# Minibinder substitutions against bacterial AlkB

The starting design was a helical minibinder of 65 residues, set against the bacterial DNA repair enzyme alpha-ketoglutarate-dependent dioxygenase AlkB.

Target sequence: MTQTLKLRHQPGWLLDADATLKGLQAEVPWQQDSIQIFGQRRLLPRLTCWMADPGFAYTYSGEQQIAQPWIPRVLDLRCAANAFAGCAFNSVLINLYRDGDDRMGWHADDEPELDPSAPIASLSLGATRSFRFKPKGRGPDSRERHCLELGHGDLLLMDPPTQQHWLHELPRRRRVSQPRLNLTFRLLRPS

Starting design: NDDDEILDEFLDFFGFHRLYRRFSRRRRRRFRRALRREARRARRNGIGEEELFFKLARILERIYR

Computed backbone of the complex, before any changes:
């Protein structure tokens, strides 16, 4: 099971992380998704923005994303991520976890829109947060867990076949009061 | 067990702990059966936790009524 978890973690990969975090917080057109439950609007515990090349669509965690135009700072980051990963990423999902109560539950980046042979590049900025992995399915190996601490300026590549076999999450960390901003670059298939 | 963990995480995700405690024992059993069924289905089909939680929230609404 662990042989299918293909991770490349580069701590402190982005040298100008402070300026990048400050710039992105101000420049990204943040949205907050919601669901209507028991007659009340319930906000999801994070802010998001999706940017993509023209003509691509993406449904993430059951929610169709509305493409925003690329902004120059994000294009610069895409260029650097492309060079490092050897992949021409054509989309990014940007998540802002405003404090330790914002989070993302167990999921895999295995939607049909994604090219399953490509890596996924995850750039973390701001507060250090735990990033946990567990196997899909049940069985003796299903108790396996892996945990990374993703810090400021860290790049994580998730290589195939990770998304086919593993779920990941960003759990709540109540003591964290500072934001974490994450950019996840993905290669989408032509529709 | 896994079902108990899923239930706790679901209730925490939406803040439904107080609401859930107000359910009768019968209604809570109905929900736990549905949770087990949907969790098993989610594992087979690769459905993420938040999408599972949205489905569970709809089921909880139906049982409440």
């Amino acid at each position: 099971m662990t042989q299918t978890l293909k991770l490349r973690h580069q701590p402190g990969w982005l040298l100008d992380a402070d300026a990048t975090l400050k710039g992105l917080q101000a420049e990204v057109p943040w949205q907050q998704d919601s669901i209507q439950i028991f007659g009340q609007r319930r906000l999801l515990p994070r802010l998001t923005c999706w940017m993509a090349d023209p003509g691509f669509a993406y449904t993430y965690s059951g929610e169709q994303q509305i493409a925003q135009p690329w902004i120059p700072r994000v294009l610069d980051l895409r260029c650097a991520a492309n060079a490092f990963a050897g992949c021409a990423f054509n989309s990014v999902l940007i998540n802002l976890y405003r404090d330790g109560d914002d989070r993302m539950g167990w999921h895999a980046d295995d939607e049909p829109e994604l090219d399953p042979s490509a890596p996924i590049a995850s750039l973390s900025l701001g507060a250090t947060r735990s990033f946990r992995f567990k196997p899909k399915g049940r069985g003796p190996d299903s108790r396996e867990r892996h945990c990374l601490e993703l810090g400021h300026g860290d790049l994580l590549l998730m290589d195939p076949p990770t998304q086919q076999h593993w779920l990941h999450e960003l759990p709540r960390r109540r003591r964290v009061s500072q934001p974490r901003l994450n950019l996840t670059f993905r290669l989408l298939r032509p529709s | 067990n896994d079902d108990d963990e899923i239930l706790d995480e679901f209730l925490d995700f939406f803040g439904f702990h107080r609401l859930y405690r107000r359910f009768s024992r019968r209604r809570r059993r109905r929900f736990r059966r549905a949770l087990r069924r949907e969790a098993r289905r989610a594992r087979r089909n690769g459905i993420g936790e938040e999408e599972l939680f949205f489905k569970l929230a709809r089921i909880l609404e139906r049982i409440y009524r």

All structures and binding outcomes here were computed by a model, and none was measured experimentally.

The binder's Phe13, Phe14, Phe16 and Leu19, together with Phe54, Ala57, Leu60 and Tyr64 on helix 4, covered a hydrophobic stretch of the target formed by Ile35, Ile37, Phe38, Leu44 and Pro45. Binder Arg58 and Glu61 hydrogen-bonded to the backbone of that stretch. Elsewhere, binder Asp12 formed salt bridges with target Arg103 and Arg172, while binder Glu49 and Glu50 met the target loop around Gly105.

## 1. p.Gly48Ile

Binder Gly48, in the loop before helix 4, only grazed target Trp106 and His107. With p.Gly48Ile, predicted affinity fell sharply. The model could no longer place the binder reliably. Glycine permits tight turns and takes little room, so a branched side chain may have strained the loop or crowded the target.

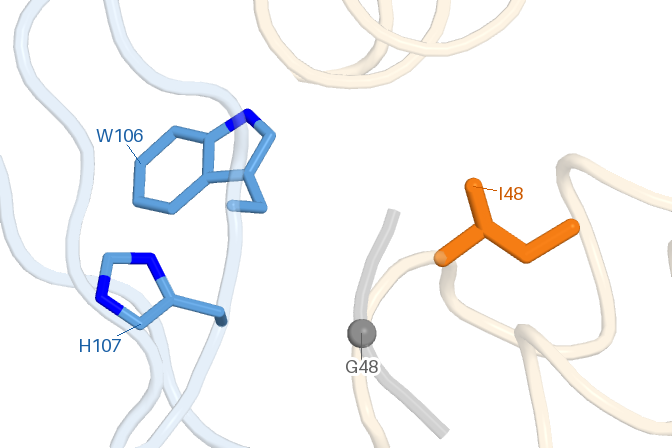
The p.Gly48Ile site beside target Trp106 and His107, with the old residue in gray, the new in orange and the target in blue. These views use one predicted model apiece and draw its polar contacts as dashes; the text follows the consensus of the predictions, so the two can differ.

## 2. p.Glu49Arg

Binder Glu49, on helix 4, rested against target Gly105 and Trp106, made a backbone-to-backbone hydrogen bond with Trp106, and lay near the like-charged Glu169. The mutant was predicted to associate far less readily than the starting design. No dependable pose emerged. Although arginine removed the charge conflict, it may have been too long to fit so close to the target backbone.

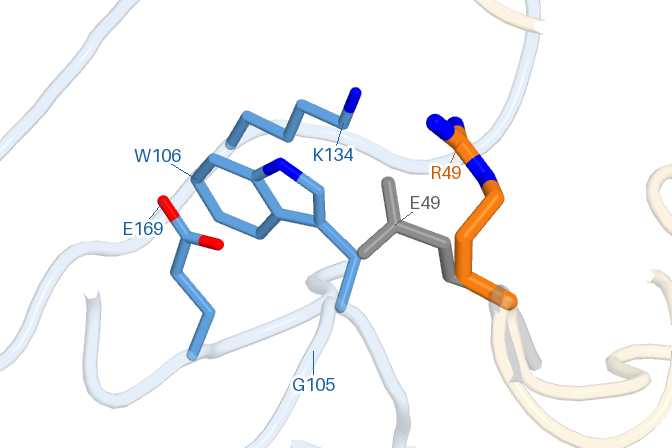
The p.Glu49Arg site with target Gly105, Trp106, Lys134 and Glu169.

## 3. p.Phe54Met/p.Ala57Leu

On helix 4, binder Phe54 lay against target Ile35 and Leu44, and binder Ala57 against Ile37. The changes seemed to hurt predicted binding badly. The complex had no convincing arrangement. Both positions stayed hydrophobic, which suggested that shape mattered, but the loss of the ring could not be separated from the added bulk at 57.

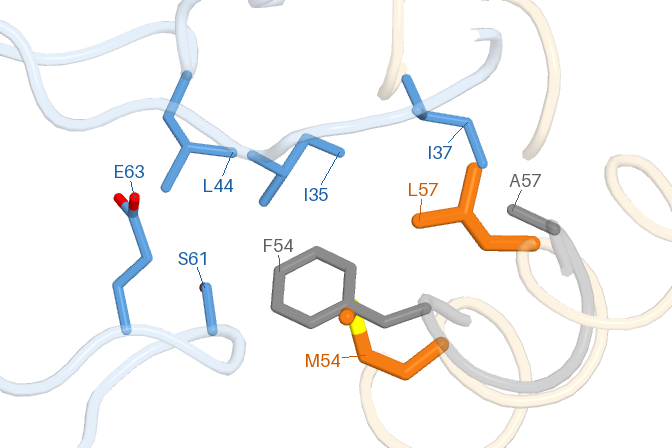
The p.Phe54Met/p.Ala57Leu sites near target Ile35, Ile37 and Leu44.

## 4. p.Phe13Tyr/p.Glu49Gln

Binder Phe13, on helix 1, touched target Leu44 and Pro45, while binder Glu49 sat against Gly105 and Trp106, close to Glu169. Together, the substitutions pushed predicted binding upward, and this became the best design so far.

Tyr13 kept the contact with Pro45 but not Leu44. Gln49 preserved the packing and backbone hydrogen bond without a negative charge near Glu169, and binder Glu50 and Glu51 both reached target Ser61. Relief of repulsion at an unchanged side-chain size was a plausible cause, though neither substitution was tested alone.

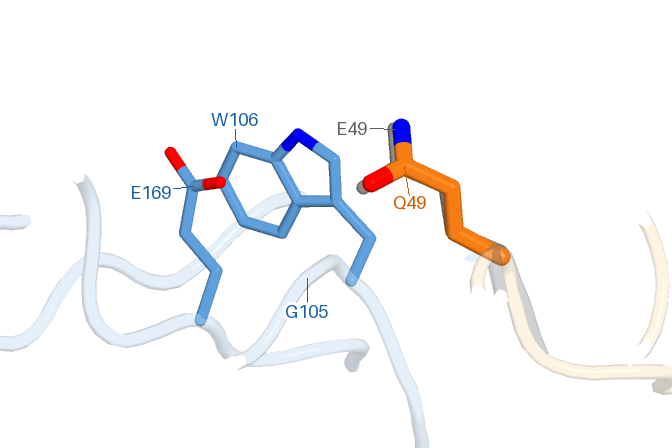
The p.Glu49Gln site with target Gly105, Trp106 and Glu169.

## 5. p.Tyr13Phe/p.Phe16Gln

Binder Tyr13 rested on target Pro45, and binder Phe16, on helix 2, contacted Ile37, Phe38 and Arg42. This pair likely made a much looser binder than the best design so far. Its position on the target became uncertain. Since the starting design had accommodated Phe13, suspicion fell mainly on the polar glutamine facing a hydrophobic patch.

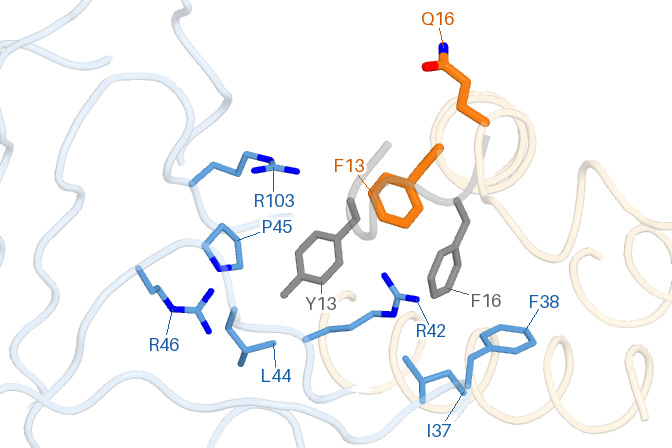
The p.Tyr13Phe/p.Phe16Gln sites near target Ile37, Phe38, Arg42 and Pro45.

## 6. p.Arg44Glu

Binder Arg44, on helix 3, had no persistent contact with the target. The result of p.Arg44Glu was essentially unaffected predicted binding, and it was not kept. Glutamate found no steady partner either, so the charge reversal was probably too far from the interface to matter.

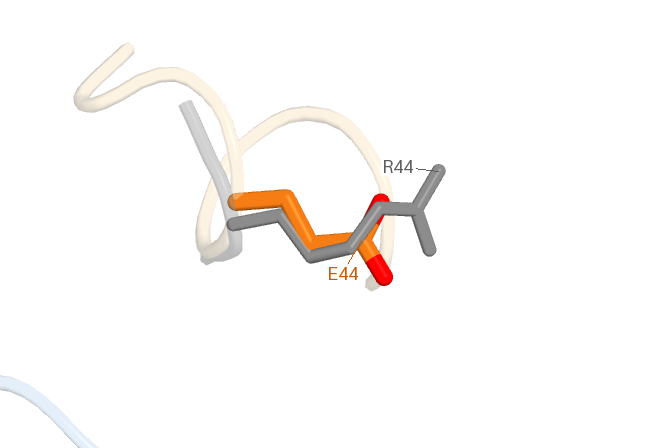
The p.Arg44Glu site, with no target residue near enough to be drawn.

## 7. p.Phe16Asn

Binder Phe16 lay against target Ile37, Phe38 and Arg42. With p.Phe16Asn, computed affinity dropped steeply. The model did not settle on a bound arrangement. A short, polar amide probably covered Ile37 and Phe38 poorly, which supported the earlier suspicion about Gln16.

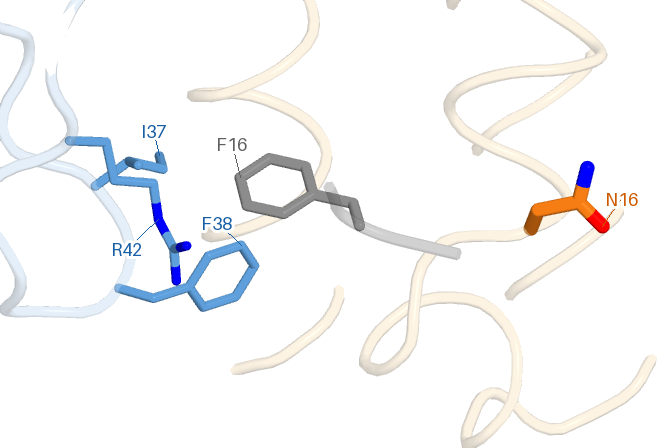
The p.Phe16Asn site with target Ile37, Phe38 and Arg42.

## 8. p.Glu51Asp/p.Leu60Phe

On helix 4, binder Glu51 touched target Ser61 and Gly62, and binder Leu60 touched Phe38. The mutant was expected to associate less readily than the best design so far. Asp51 hydrogen-bonded to target Ser61, while binder Glu50 switched its hydrogen bond from Ser61 to target Tyr60. Binder Phe60 still met Phe38. Either the rearranged polar contacts or the larger ring could have been responsible.

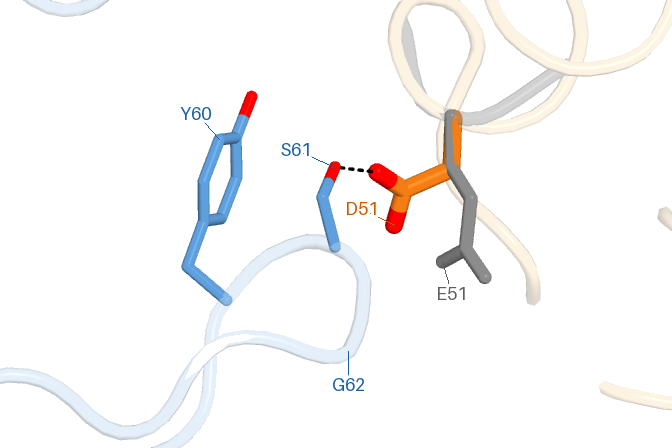
The p.Glu51Asp site with target Tyr60, Ser61 and Gly62.

## 9. p.Gln49Trp/p.Glu50Gln

Binder Gln49 held the backbone link to target Trp106 and touched Gly105. Binder Glu50 formed a salt bridge with target Arg46, hydrogen-bonded to Ser61 and lay against Met104. In the prediction, the changes seemed to do serious harm. No trustworthy pose remained. Tryptophan may have been too bulky at 49, and neutral glutamine at 50 could not form a salt bridge, so either might have sufficed.

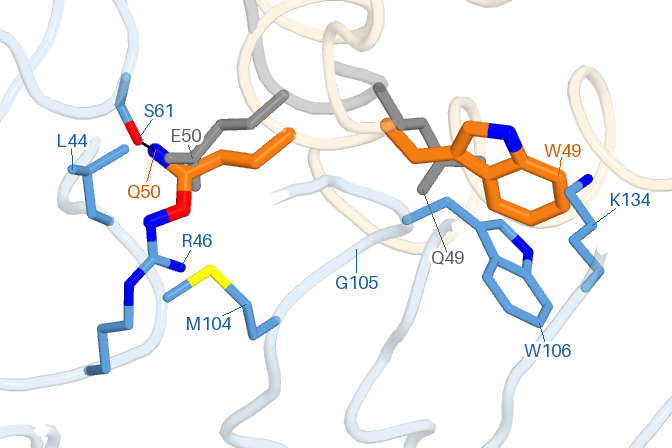
The p.Gln49Trp/p.Glu50Gln sites near target Arg46, Ser61, Met104, Gly105 and Trp106.

## 10. p.Tyr13His

The ring of binder Tyr13 sat on target Pro45. Histidine drove modelled binding far downward. The binder's placement was no longer reliable. Both phenylalanine and tyrosine had supported a complex, so the smaller, more polar imidazole may have given too little hydrophobic cover.

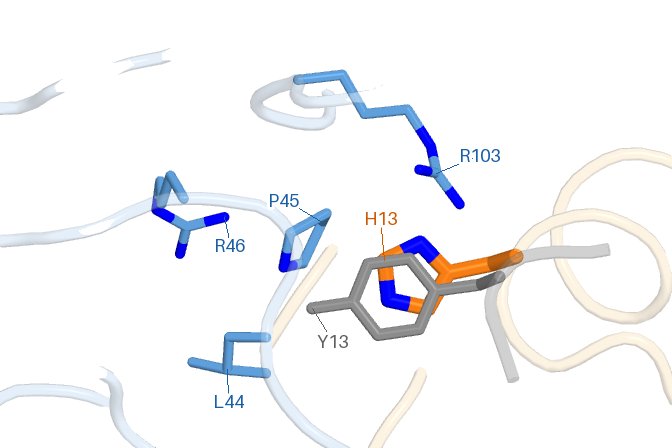
The p.Tyr13His site with target Leu44, Pro45, Arg46 and Arg103.

## 11. p.Glu50Leu

Binder Glu50 paired with target Arg46 and also contacted Ser61 and Met104. The substitution likely made the binder much looser than the best design so far. The model found no credible complex. Leucine could supply neither the salt bridge nor the hydrogen bond, and this single change pointed to a need for the carboxylate.

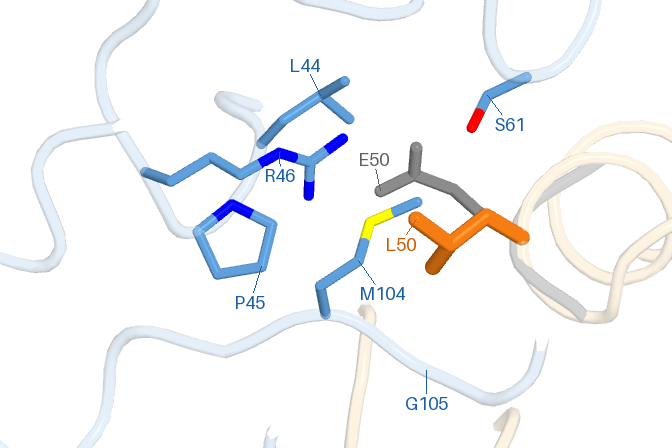
The p.Glu50Leu site near target Arg46, Ser61 and Met104.

## 12. p.Glu51Asp/p.Arg58Gln

Binder Glu51 rested against target Ser61 and Gly62, while binder Arg58, further along helix 4, by now only brushed Ile37. The outcome was poorer predicted binding.

Gln58 made no lasting contact, and binder Phe54 gained one with target Ser61. As in mutant 8, Asp51 hydrogen-bonded to Ser61 and binder Glu50 turned to target Tyr60. The repeat suggested that aspartate displaced a useful interaction, although it was never tested alone.

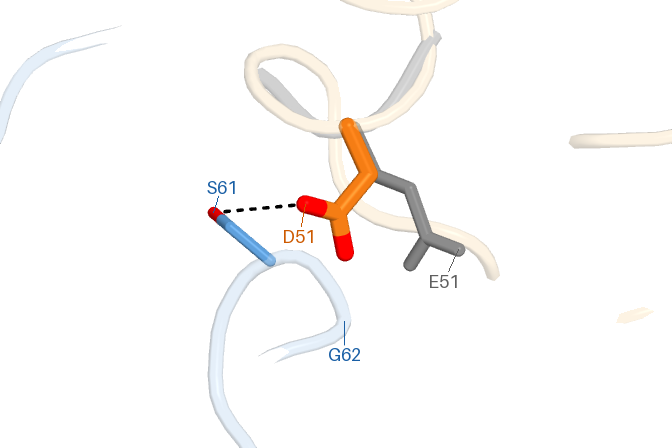
The p.Glu51Asp site with target Ser61 and Gly62.

## 13. p.Asp12Glu/p.Glu51Lys

Binder Asp12, on helix 1, formed a salt bridge with target Arg172, and binder Glu51 touched Ser61 and Gly62. With these substitutions, predicted affinity fell. The longer Glu12 reached target Arg174 as well as Arg172, whereas Lys51 merely skimmed Ser61, Gly62 and Glu111. The added salt bridge brought no net benefit, and the contacts did not clearly explain the decline.

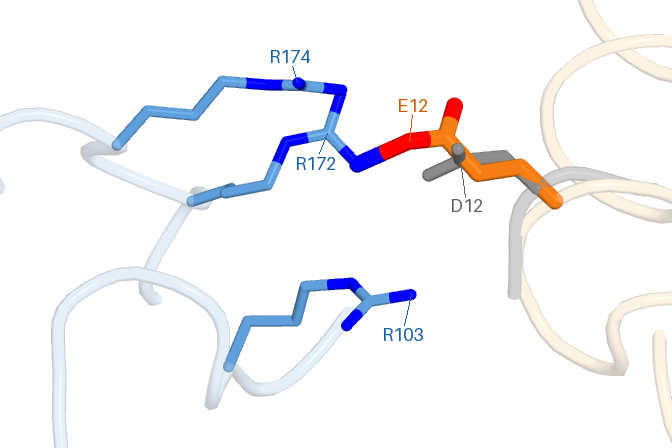
The p.Asp12Glu site with target Arg103, Arg172 and Arg174.

## 14. p.Phe16Leu

Binder Phe16 spanned target Ile37, Phe38 and Arg42. The leucine mutant was predicted to associate far more readily, and it became the best design so far.

Leu16 itself touched only Ile37, but its neighbours gained contacts. Binder Tyr13 hydrogen-bonded to target Arg46 and met Arg103, and binder Phe14 reached Ile37. Unlike the amides tried here, leucine remained hydrophobic, and its smaller size relative to phenylalanine may have let helix 1 settle more snugly.

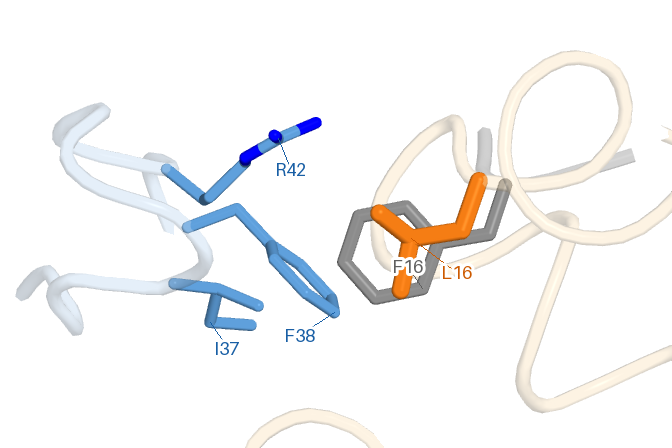
The p.Phe16Leu site with target Ile37, Phe38 and Arg42.

## 15. p.Leu19Glu/p.Glu51Ile

Binder Leu19, on helix 2, lay against target Phe38, and binder Glu51 against Ser61. The changes seemed to help predicted binding, and both were kept.

Glu19 still touched Phe38 and added a salt bridge to target Arg42, while binder Leu16 and Phe23 also came onto Phe38. Ile51 had no steady target contact. Glutamate plausibly suited this edge of the hydrophobic patch, packing with its stem and pairing with its tip, but its share of the gain was not isolated.

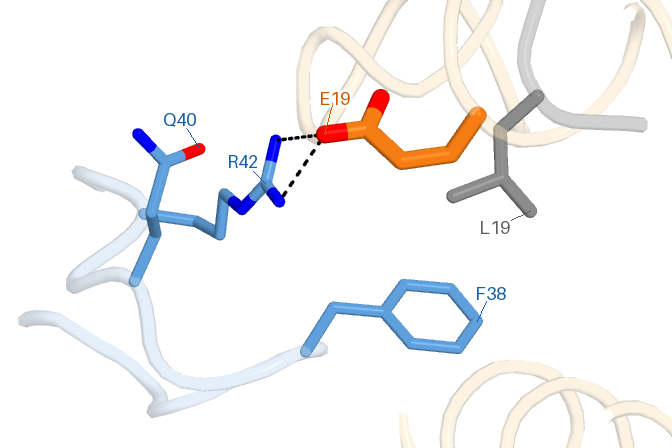
The p.Leu19Glu site with target Phe38, Gln40 and Arg42.

## The final design and what AlkB favored

Mutant 15 was the best overall, carrying p.Phe13Tyr/p.Phe16Leu/p.Leu19Glu/p.Glu49Gln/p.Glu51Ile. Its interface was modelled with confidence, and its predicted binding was far better than at the start.

Final design: NDDDEILDEFLDYFGLHREYRRFSRRRRRRFRRALRREARRARRNGIGQEILFFKLARILERIYR

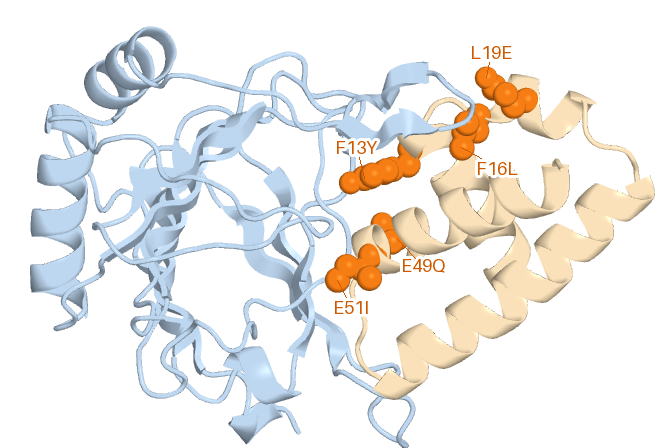
The whole final complex, with the target in pale blue, the binder in pale orange and the side chains that differ from the start as orange spheres.

The predictions favored well-fitted hydrophobic cover over target Ile35, Ile37, Phe38, Leu44 and Pro45. Binder Tyr13, Phe14, Leu16, Phe54 and Ala57 provided much of it, with Phe23, Leu60 and Tyr64 around Phe38. The clearest preference was at binder position 16, where leucine outdid phenylalanine and polar amides fared badly. Position 13 suited a six-membered aromatic ring.

Around that patch, the favored design set acidic side chains against target arginines: binder Glu50 with Arg46, Glu19 with Arg42, and Glu9 and Asp12 with Arg103, the latter also reaching Arg172. Of these, Glu50 had the strongest support. The target backbone was engaged by binder Gly15, Gln49, Arg58 and Glu61, with neutral, moderately sized glutamine fitting at 49. Binder positions 44 and 51 appeared to need no target contact.

The predictions argued against isoleucine in place of binder Gly48, large side chains at 49, loss of the acid at 50, histidine at 13 and polar residues at 16. On the weaker evidence of paired substitutions, they also disfavored aspartate or lysine at 51 and reshaping Phe54 and Ala57 together.